# Substitutions in an antibody Fv against a PRC-barrel domain-containing protein

The target was a PRC-barrel domain-containing protein from Nitrososphaerota.

Target sequence (residues unprefixed): MQSSSEPAVLRWDRVIHKGVRTKDGMPLGNIASEEQDSIVVLGTRSRIYKIPKSRVESFDGSQVLVDIPAQEMGSYRV

Starting Fv (heavy chain H:, light chain L:, each numbered sequentially): VH: QVQLVQSGAEVKKPGASVKVSCKAFGYTFTNHVIHWVRQAPGQGLEWVGWIIAFIGTTNYAQKFQGRVTMTRDTSISTAYMELSRLRSDDTAVYYCARFISDPDEKDIWGQGTMVTVSS VL: DIQMTQSPSSVSASVGDRVTIACRASESISSNLNWYQQRPGKAPQLLIYAASSLESGVPSRFSGSGSGTDFTLTINSLQPEDFATYYCQQDSFSTHTFGGGTKLEIK

Modelled complex:
Amino acid sequence: MQSSSEPAVLRWDRVIHKGVRTKDGMPLGNIASEEQDSIVVLGTRSRIYKIPKSRVESFDGSQVLVDIPAQEMGSYRV
Amino acid sequence: QVQLVQSGAEVKKPGASVKVSCKAFGYTFTNHVIHWVRQAPGQGLEWVGWIIAFIGTTNYAQKFQGRVTMTRDTSISTAYMELSRLRSDDTAVYYCARFISDPDEKDIWGQGTMVTVSS
Amino acid sequence: DIQMTQSPSSVSASVGDRVTIACRASESISSNLNWYQQRPGKAPQLLIYAASSLESGVPSRFSGSGSGTDFTLTINSLQPEDFATYYCQQDSFSTHTFGGGTKLEIK
């Protein structure tokens, strides 16, 4: 019920180029673009991830934190 | 099998533009990033930028911002780099490349396109 | 854009020698550093990715080490075909900066 409902990000255009960290703190890459329901992240070695905006936990102006552990990021690869 | 094939050499005058093509064979073009790297005669490698094939989003090295445009046509698995307002120090070999993403993949480089800018 | 500094800019060595090439990043790049070999007239070829992982088909005399800002490429028992220019490249950020290169000349 609750109230998980406050958006983690008020303005998605402000996250472009910002870093992304996994739930366990590993740097994943940088946001290349945002779409209606997802962000596209370019990681090391040109890996491309498409991550639902619903999995973004927070944005502190510098980095986006996603609620996905590093070992699960393979399921979000393009 | 897997390869990137680039368009042929170009000779241009200062102030003109050039558009180099890079056609992908043997892999799913839309799953990858295409990078562009140039090398002036006798000089080192210089990264120009990348394009993410499926969405068309780009990022350019600061030095080229405002003069370079990277595009792609997914229906023919082809990436393009256009450089405008050419000057003599843009003379270089321009490579497209797909860098390795996973251990079972290989770095793939095009054969290079010589662009000569002279009056 | 992050700066990548290689040293030395050139080195001359004999077949059988051990050669070490250094690369320094202006900011920490963790282990996100690649090494490329470029023979004259050819496109670059990847030797090492993720600082120390050897690309398939690359001879074991090549090795890489380092993390953070300081990295090395080592060639043990130099062979005549190792005459080339070597570049480091970072891929930790949205841009993918190359070092200035190290030309290896065989005596």

All structures and outcomes came from comparing computed predictions, and none was measured.

## Candidate 1: L:H96->N

Relative to the starting design, L:H96->N made the Fv a better predicted binder. In CDR-L3, the histidine had only grazed target L42 and S46, and the smaller asparagine kept no stable contact. Elsewhere, H:N31 gained packing on V78 and the H:S101 backbone bonded to R45, while H:W50 left A32 and L:D91 exchanged its hydrogen bond to R45 for packing. The benefit was therefore probably indirect. The substitution was carried forward.

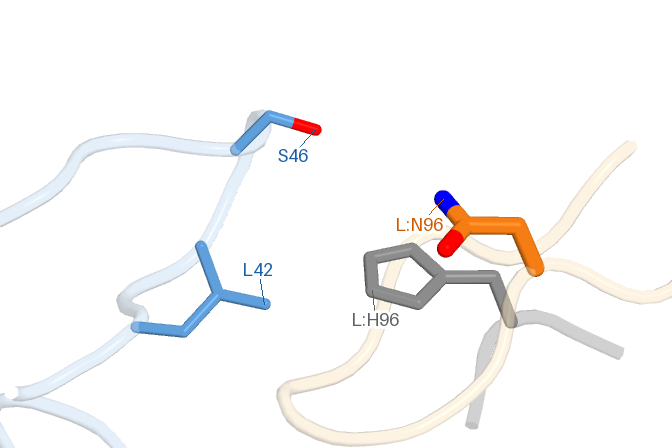
L:H96->N is shown with the old side chain in gray, the new one in orange, and target L42 and S46 in blue. Dashes in these pictures mark polar contacts in a single prediction; a bond that most other predictions lack is treated as absent in the text.

## Candidate 2: H:T57->L

Benchmarked against the best design so far, H:T57->L ranked lower for predicted binding. Both side chains rested on target A32 from CDR-H2, but nearby H:I55 lost its contact with E35. Leucine is longer and lacks threonine's β-branch, so it may have fitted this part of the loop less well. Threonine was retained.

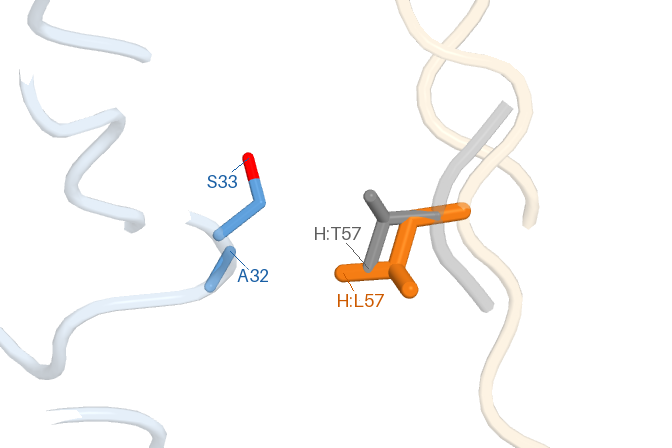
H:T57->L is shown with target A32 and S33.

## Candidate 3: H:T57->V

Binding was modelled for H:T57->V, which made little difference. Valine preserved the packing on target A32, while H:I55 shifted from E35 to V40. Valine has nearly threonine's shape without its hydroxyl, so the contrast with leucine suggested that compact, β-branched geometry mattered more here than polarity. The substitution was not adopted.

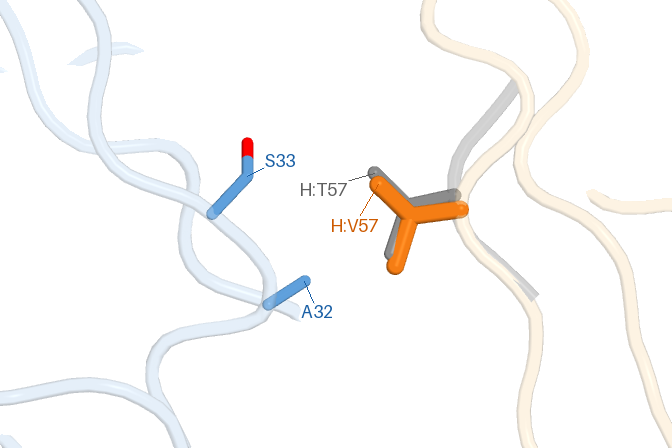
H:T57->V appears beside target A32 and S33.

## Candidate 4: H:V33->M

H:V33->M rendered the Fv less potent in predicted binding. The CDR-H1 valine had lain against target S46 and I48, whereas methionine met L42 and S46. Hydrogen bonding between H:S101 and R45 also disappeared. The longer, flexible side chain may have disturbed the fit along this target strand, and valine was kept.

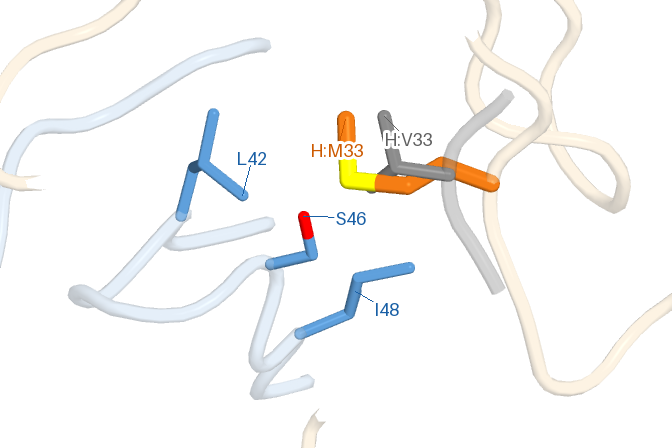
H:V33->M is drawn with target L42, S46 and I48.

## Candidate 5: H:I100->E

Against the target, the H:I100->E candidate was predicted to outperform the best design so far. Either residue at this CDR-H3 position made only marginal contact with target R45, but the surroundings of that arginine changed. It gained a salt bridge with H:D107, packing from L:N34 and a hydrogen bond from framework residue L:Y36. Meanwhile, H:S101 stopped bonding to R45 and L:N32 left T44.

A plausible explanation was that R45 became better seated between the two antibody chains, with the added negative charge also suiting an arginine-rich surface. The substitution was carried forward.

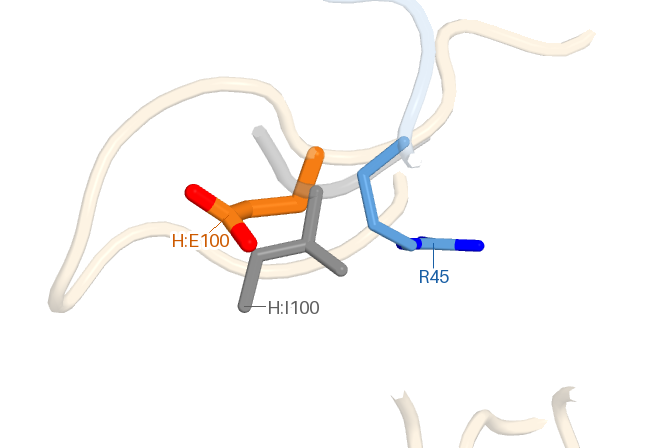
H:I100->E is shown next to target R45.

## Candidate 6: H:I55->P

Compared with the best design so far, H:I55->P gave a poorer predicted binder. Isoleucine had packed against target E35, but proline merely brushed S33, and neighbouring H:F54 lost contact with V40. Proline has less reach and constrains the backbone, either of which could have compromised the tip of CDR-H2. The candidate was set aside.

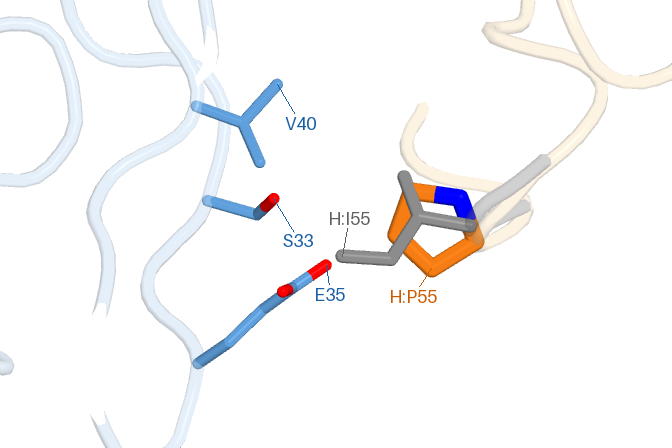
H:I55->P appears with target S33, E35 and V40.

## Candidate 7: H:F54->M

The H:F54->M candidate ranked below the best design so far for computed binding. Methionine retained the phenylalanine's contacts with target V40 and V78. Further along CDR-H2, however, H:I55 moved from E35 to V40, and H:T57 lost its hydrogen bond and packing with S33. New contacts from H:E100 to R45 and from L:N32 to T44 evidently did not compensate. The rigid ring may have braced the loop in a way that a flexible chain could not, and phenylalanine stayed.

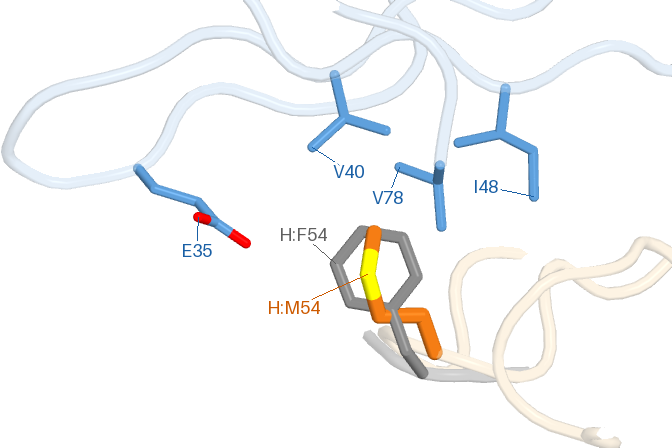
H:F54->M is drawn among target E35, V40, I48 and V78.

## Candidate 8: H:F99->Y

H:F99->Y neither clearly helped nor hurt predicted binding. In CDR-H3, phenylalanine had only skimmed target R45 and S46, whereas tyrosine packed against R45. H:V33 also reached L42, but L:D91 lost its hydrogen bond and packing with T44. These gains and losses may have cancelled, and the substitution was not taken up.

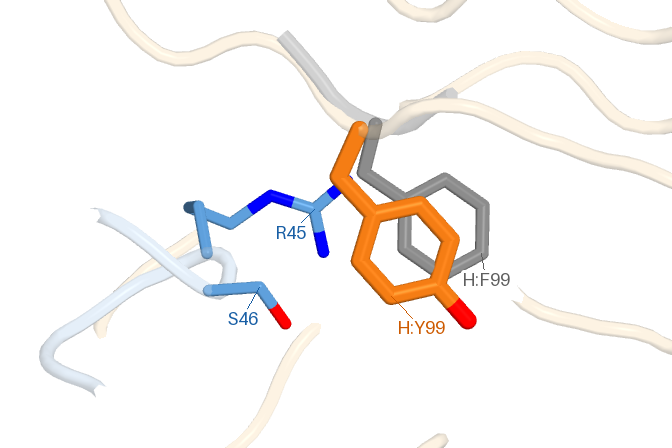
H:F99->Y is shown with target R45 and S46.

## Candidate 9: L:F93->D

L:F93->D left the predicted potency of binding about the same. Both residues had only a glancing contact with target N30, while L:N32 gained packing on T44 and L:D91 lost its hydrogen bond there. Tolerance of a small acid in place of an aromatic ring suggested that this CDR-L3 side chain contributed little. The design remained as it was.

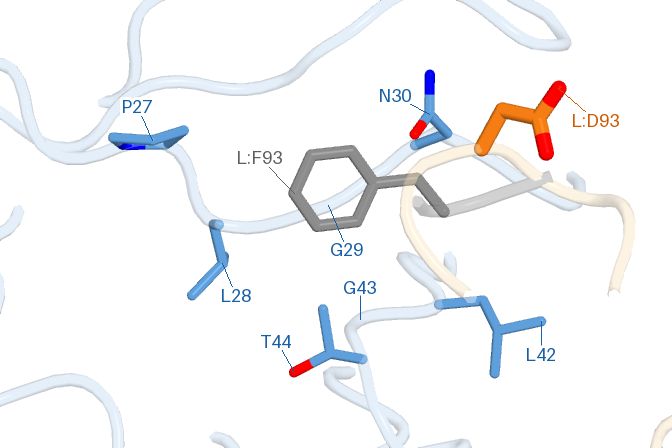
L:F93->D appears near target N30, L42, T44 and their neighbours.

## Candidate 10: H:H32->L

The H:H32->L candidate was predicted to perform far worse than the best design so far. The CDR-H1 histidine had scarcely reached target I48, and leucine made no lasting contact. Hydrogen bonds from H:T57 to S33 and from L:D91 to T44 were lost, although H:F54, H:E100 and L:N32 gained contacts. These changes did not readily explain so large a drop. Histidine, which was retained, may have supported the shape of the binding loops.

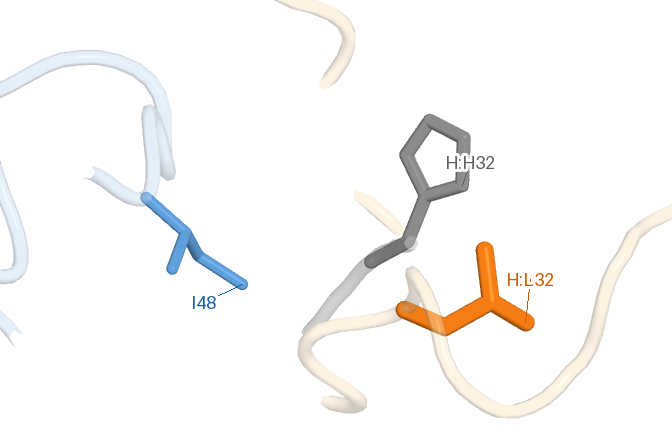
H:H32->L is drawn with target I48.

## Candidate 11: L:D91->E

Relative to the best design so far, L:D91->E produced a better predicted binder. The CDR-L3 aspartate had packed against and hydrogen-bonded to target T44, and had also bonded to the R45 backbone. Glutamate kept only the backbone bond. Elsewhere, H:V33 gained packing on L42, H:D102 formed a salt bridge with R47, and L:S94 bonded to H17.

The extra methylene preserved the charge while extending its reach, which may have let the Fv settle into a better overall fit. The substitution was carried forward.

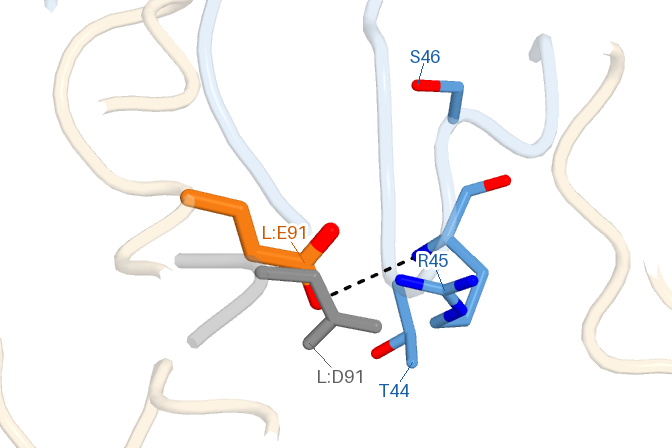
L:D91->E is shown with target T44, R45 and S46.

## Candidate 12: H:F54->M

Benchmarked against the best design so far, now containing L:E91, H:F54->M ranked far lower for predicted binding. Here phenylalanine had covered target V40 and I48, and methionine held only V40. H:I55 gained contact with V40, but H:V33 left L42, H:F99 left R45, and the H:T57 bond to S33 again broke. The repeated setback suggested that hydrophobicity alone could not replace the ring. Methionine was again discarded.

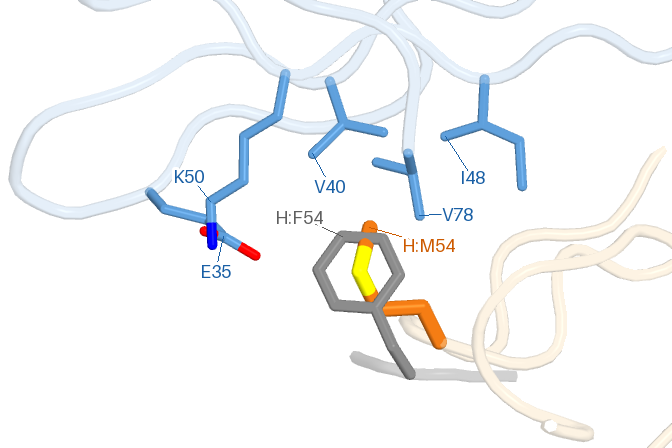
H:F54->M appears with target E35, V40, I48, K50 and V78.

## Candidate 13: L:S94->Q

Binding was computed for L:S94->Q, which weakened it. The CDR-L3 serine had packed against target H17 and hydrogen-bonded to both H17 and the I31 backbone. Glutamine kept those bonds and added packing on N30 and a bond to its backbone. However, although L:N32 gained T44, H:V33 lost L42, H:W50 lost A32, and the H:D102 salt bridge with R47 broke. The longer side chain seemed to win local contacts at the heavy chain's expense, and serine was kept.

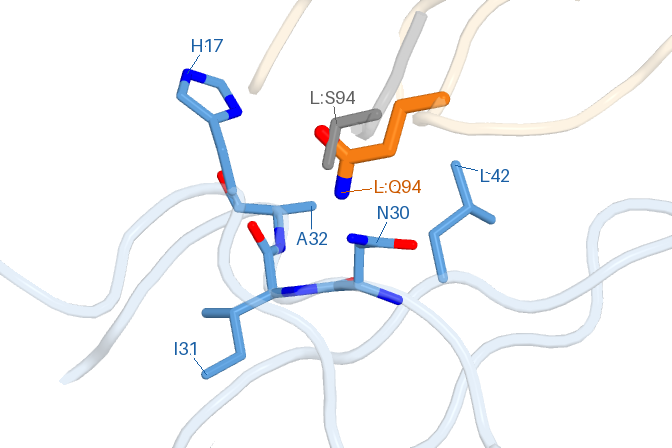
L:S94->Q is drawn with target H17, N30, I31, A32 and L42.

## Candidate 14: H:D107->Y

H:D107->Y rendered the Fv far less potent in modelled binding. The CDR-H3 aspartate had formed a salt bridge with target R45, whereas tyrosine found no consistent partner. Contacts from H:V33 to L42 and H:W50 to A32 also vanished, as did the H:T57 hydrogen bond to S33. The charge pair probably helped anchor the wider interface, although the bulk of tyrosine could also have contributed to the loss. Aspartate was retained.

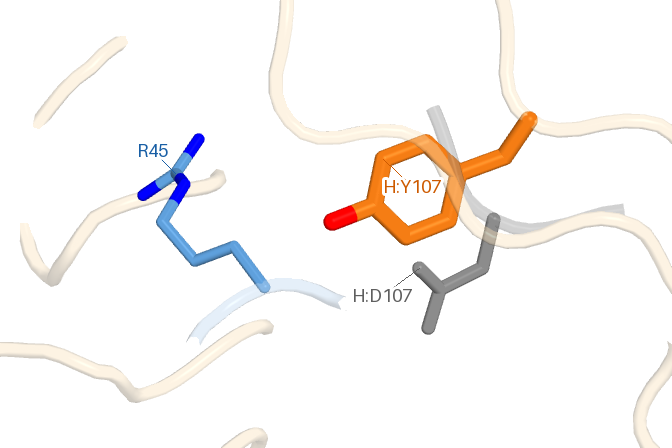
H:D107->Y is shown beside target R45.

## Candidate 15: H:F54->Y

Against the target, H:F54->Y was predicted to perform about on par with the best design so far. Phenylalanine's packing on target V40 and I48 gave way to packing and a hydrogen bond between tyrosine and E35, with no changes elsewhere. Together with the methionine candidates, this suggested that an aromatic ring mattered more than its exact partners. The substitution was not adopted.

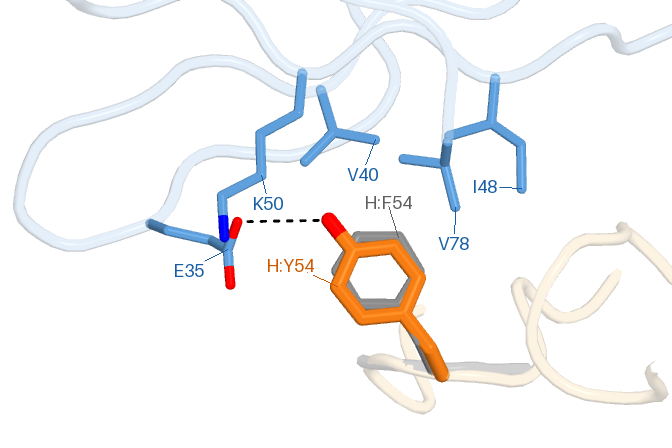
H:F54->Y appears among target E35, V40, I48, K50 and V78.

## Candidate 16: H:I52->R

Compared with the best design so far, H:I52->R made a far poorer predicted binder. The CDR-H2 isoleucine had lightly touched a nonpolar patch formed by target A32, V40, L42 and I48. The arginine candidate could not be placed reliably on the target, so its contacts were unknown. A long, charged side chain was probably hard to accommodate against that patch, and isoleucine stayed.

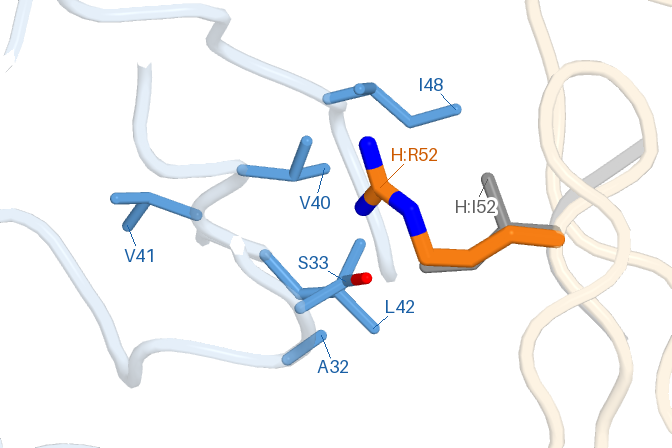
H:I52->R is overlaid on the earlier design's pose, with target A32, V40, L42, I48 and neighbouring residues.

## Candidate 17: H:E100->M

The H:E100->M candidate ranked lower than the best design so far for predicted binding. By this stage the glutamate formed a salt bridge with target R77, whereas methionine bonded to R45 through its own backbone. H:S101 switched its hydrogen bond from R47 to the R45 backbone, H:V33 left L42, and H:T57 lost its bond to S33. Glutamate had now outranked both isoleucine and methionine, which pointed to a preference for negative charge, and it was kept.

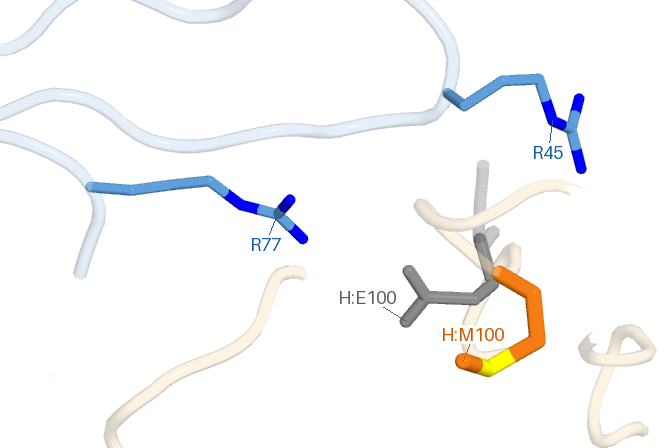
H:E100->M is drawn with target R45 and R77.

## The design combining L:H96->N, H:I100->E and L:D91->E

Candidate 11, which carried these three substitutions, was the best overall. It was predicted to bind far better than the starting Fv, and its interface was modelled with confidence.

Final sequence: VH: QVQLVQSGAEVKKPGASVKVSCKAFGYTFTNHVIHWVRQAPGQGLEWVGWIIAFIGTTNYAQKFQGRVTMTRDTSISTAYMELSRLRSDDTAVYYCARFESDPDEKDIWGQGTMVTVSS VL: DIQMTQSPSSVSASVGDRVTIACRASESISSNLNWYQQRPGKAPQLLIYAASSLESGVPSRFSGSGSGTDFTLTINSLQPEDFATYYCQQESFSTNTFGGGTKLEIK

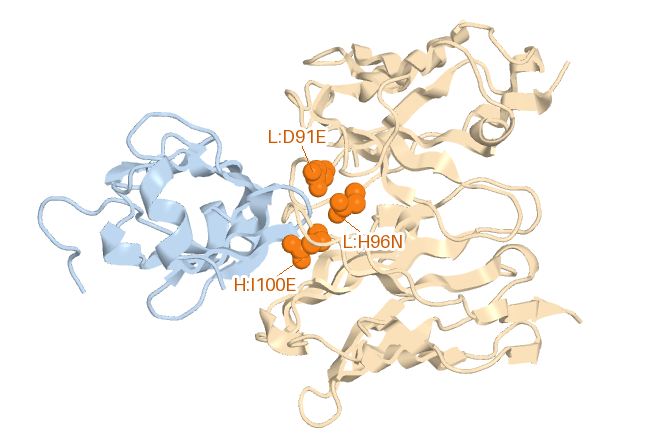
The final complex is shown with the target in pale blue, the Fv in pale orange, and side chains that differ from the start as orange spheres.

## What the target wanted from a binder

The predictions favored acidic partners for the target's arginines. R45 was held by the H:D107 salt bridge, hydrogen bonds from L:Y36 and L:Q89, and packing from H:F99, L:N34 and L:L46, while L:E91 bonded to its backbone. H:D102 paired with R47 and R77, and H:E100 with R77.

On the nonpolar surface of A32, V40, L42 and I48, they favored compact H:V33 and an aromatic residue at H:54, alongside H:W50. Nearby, they preferred isoleucine at H:55, a small β-branched residue at H:57, serine at L:94 and asparagine over histidine at L:96.

They disfavored replacing the acids at H:100 and H:107, lengthening H:33, H:57 or L:94, and placing methionine at H:54 or proline at H:55. They also argued for preserving H:H32 and H:I52, where sparse contact with the target did not mean that a substitution would be tolerated.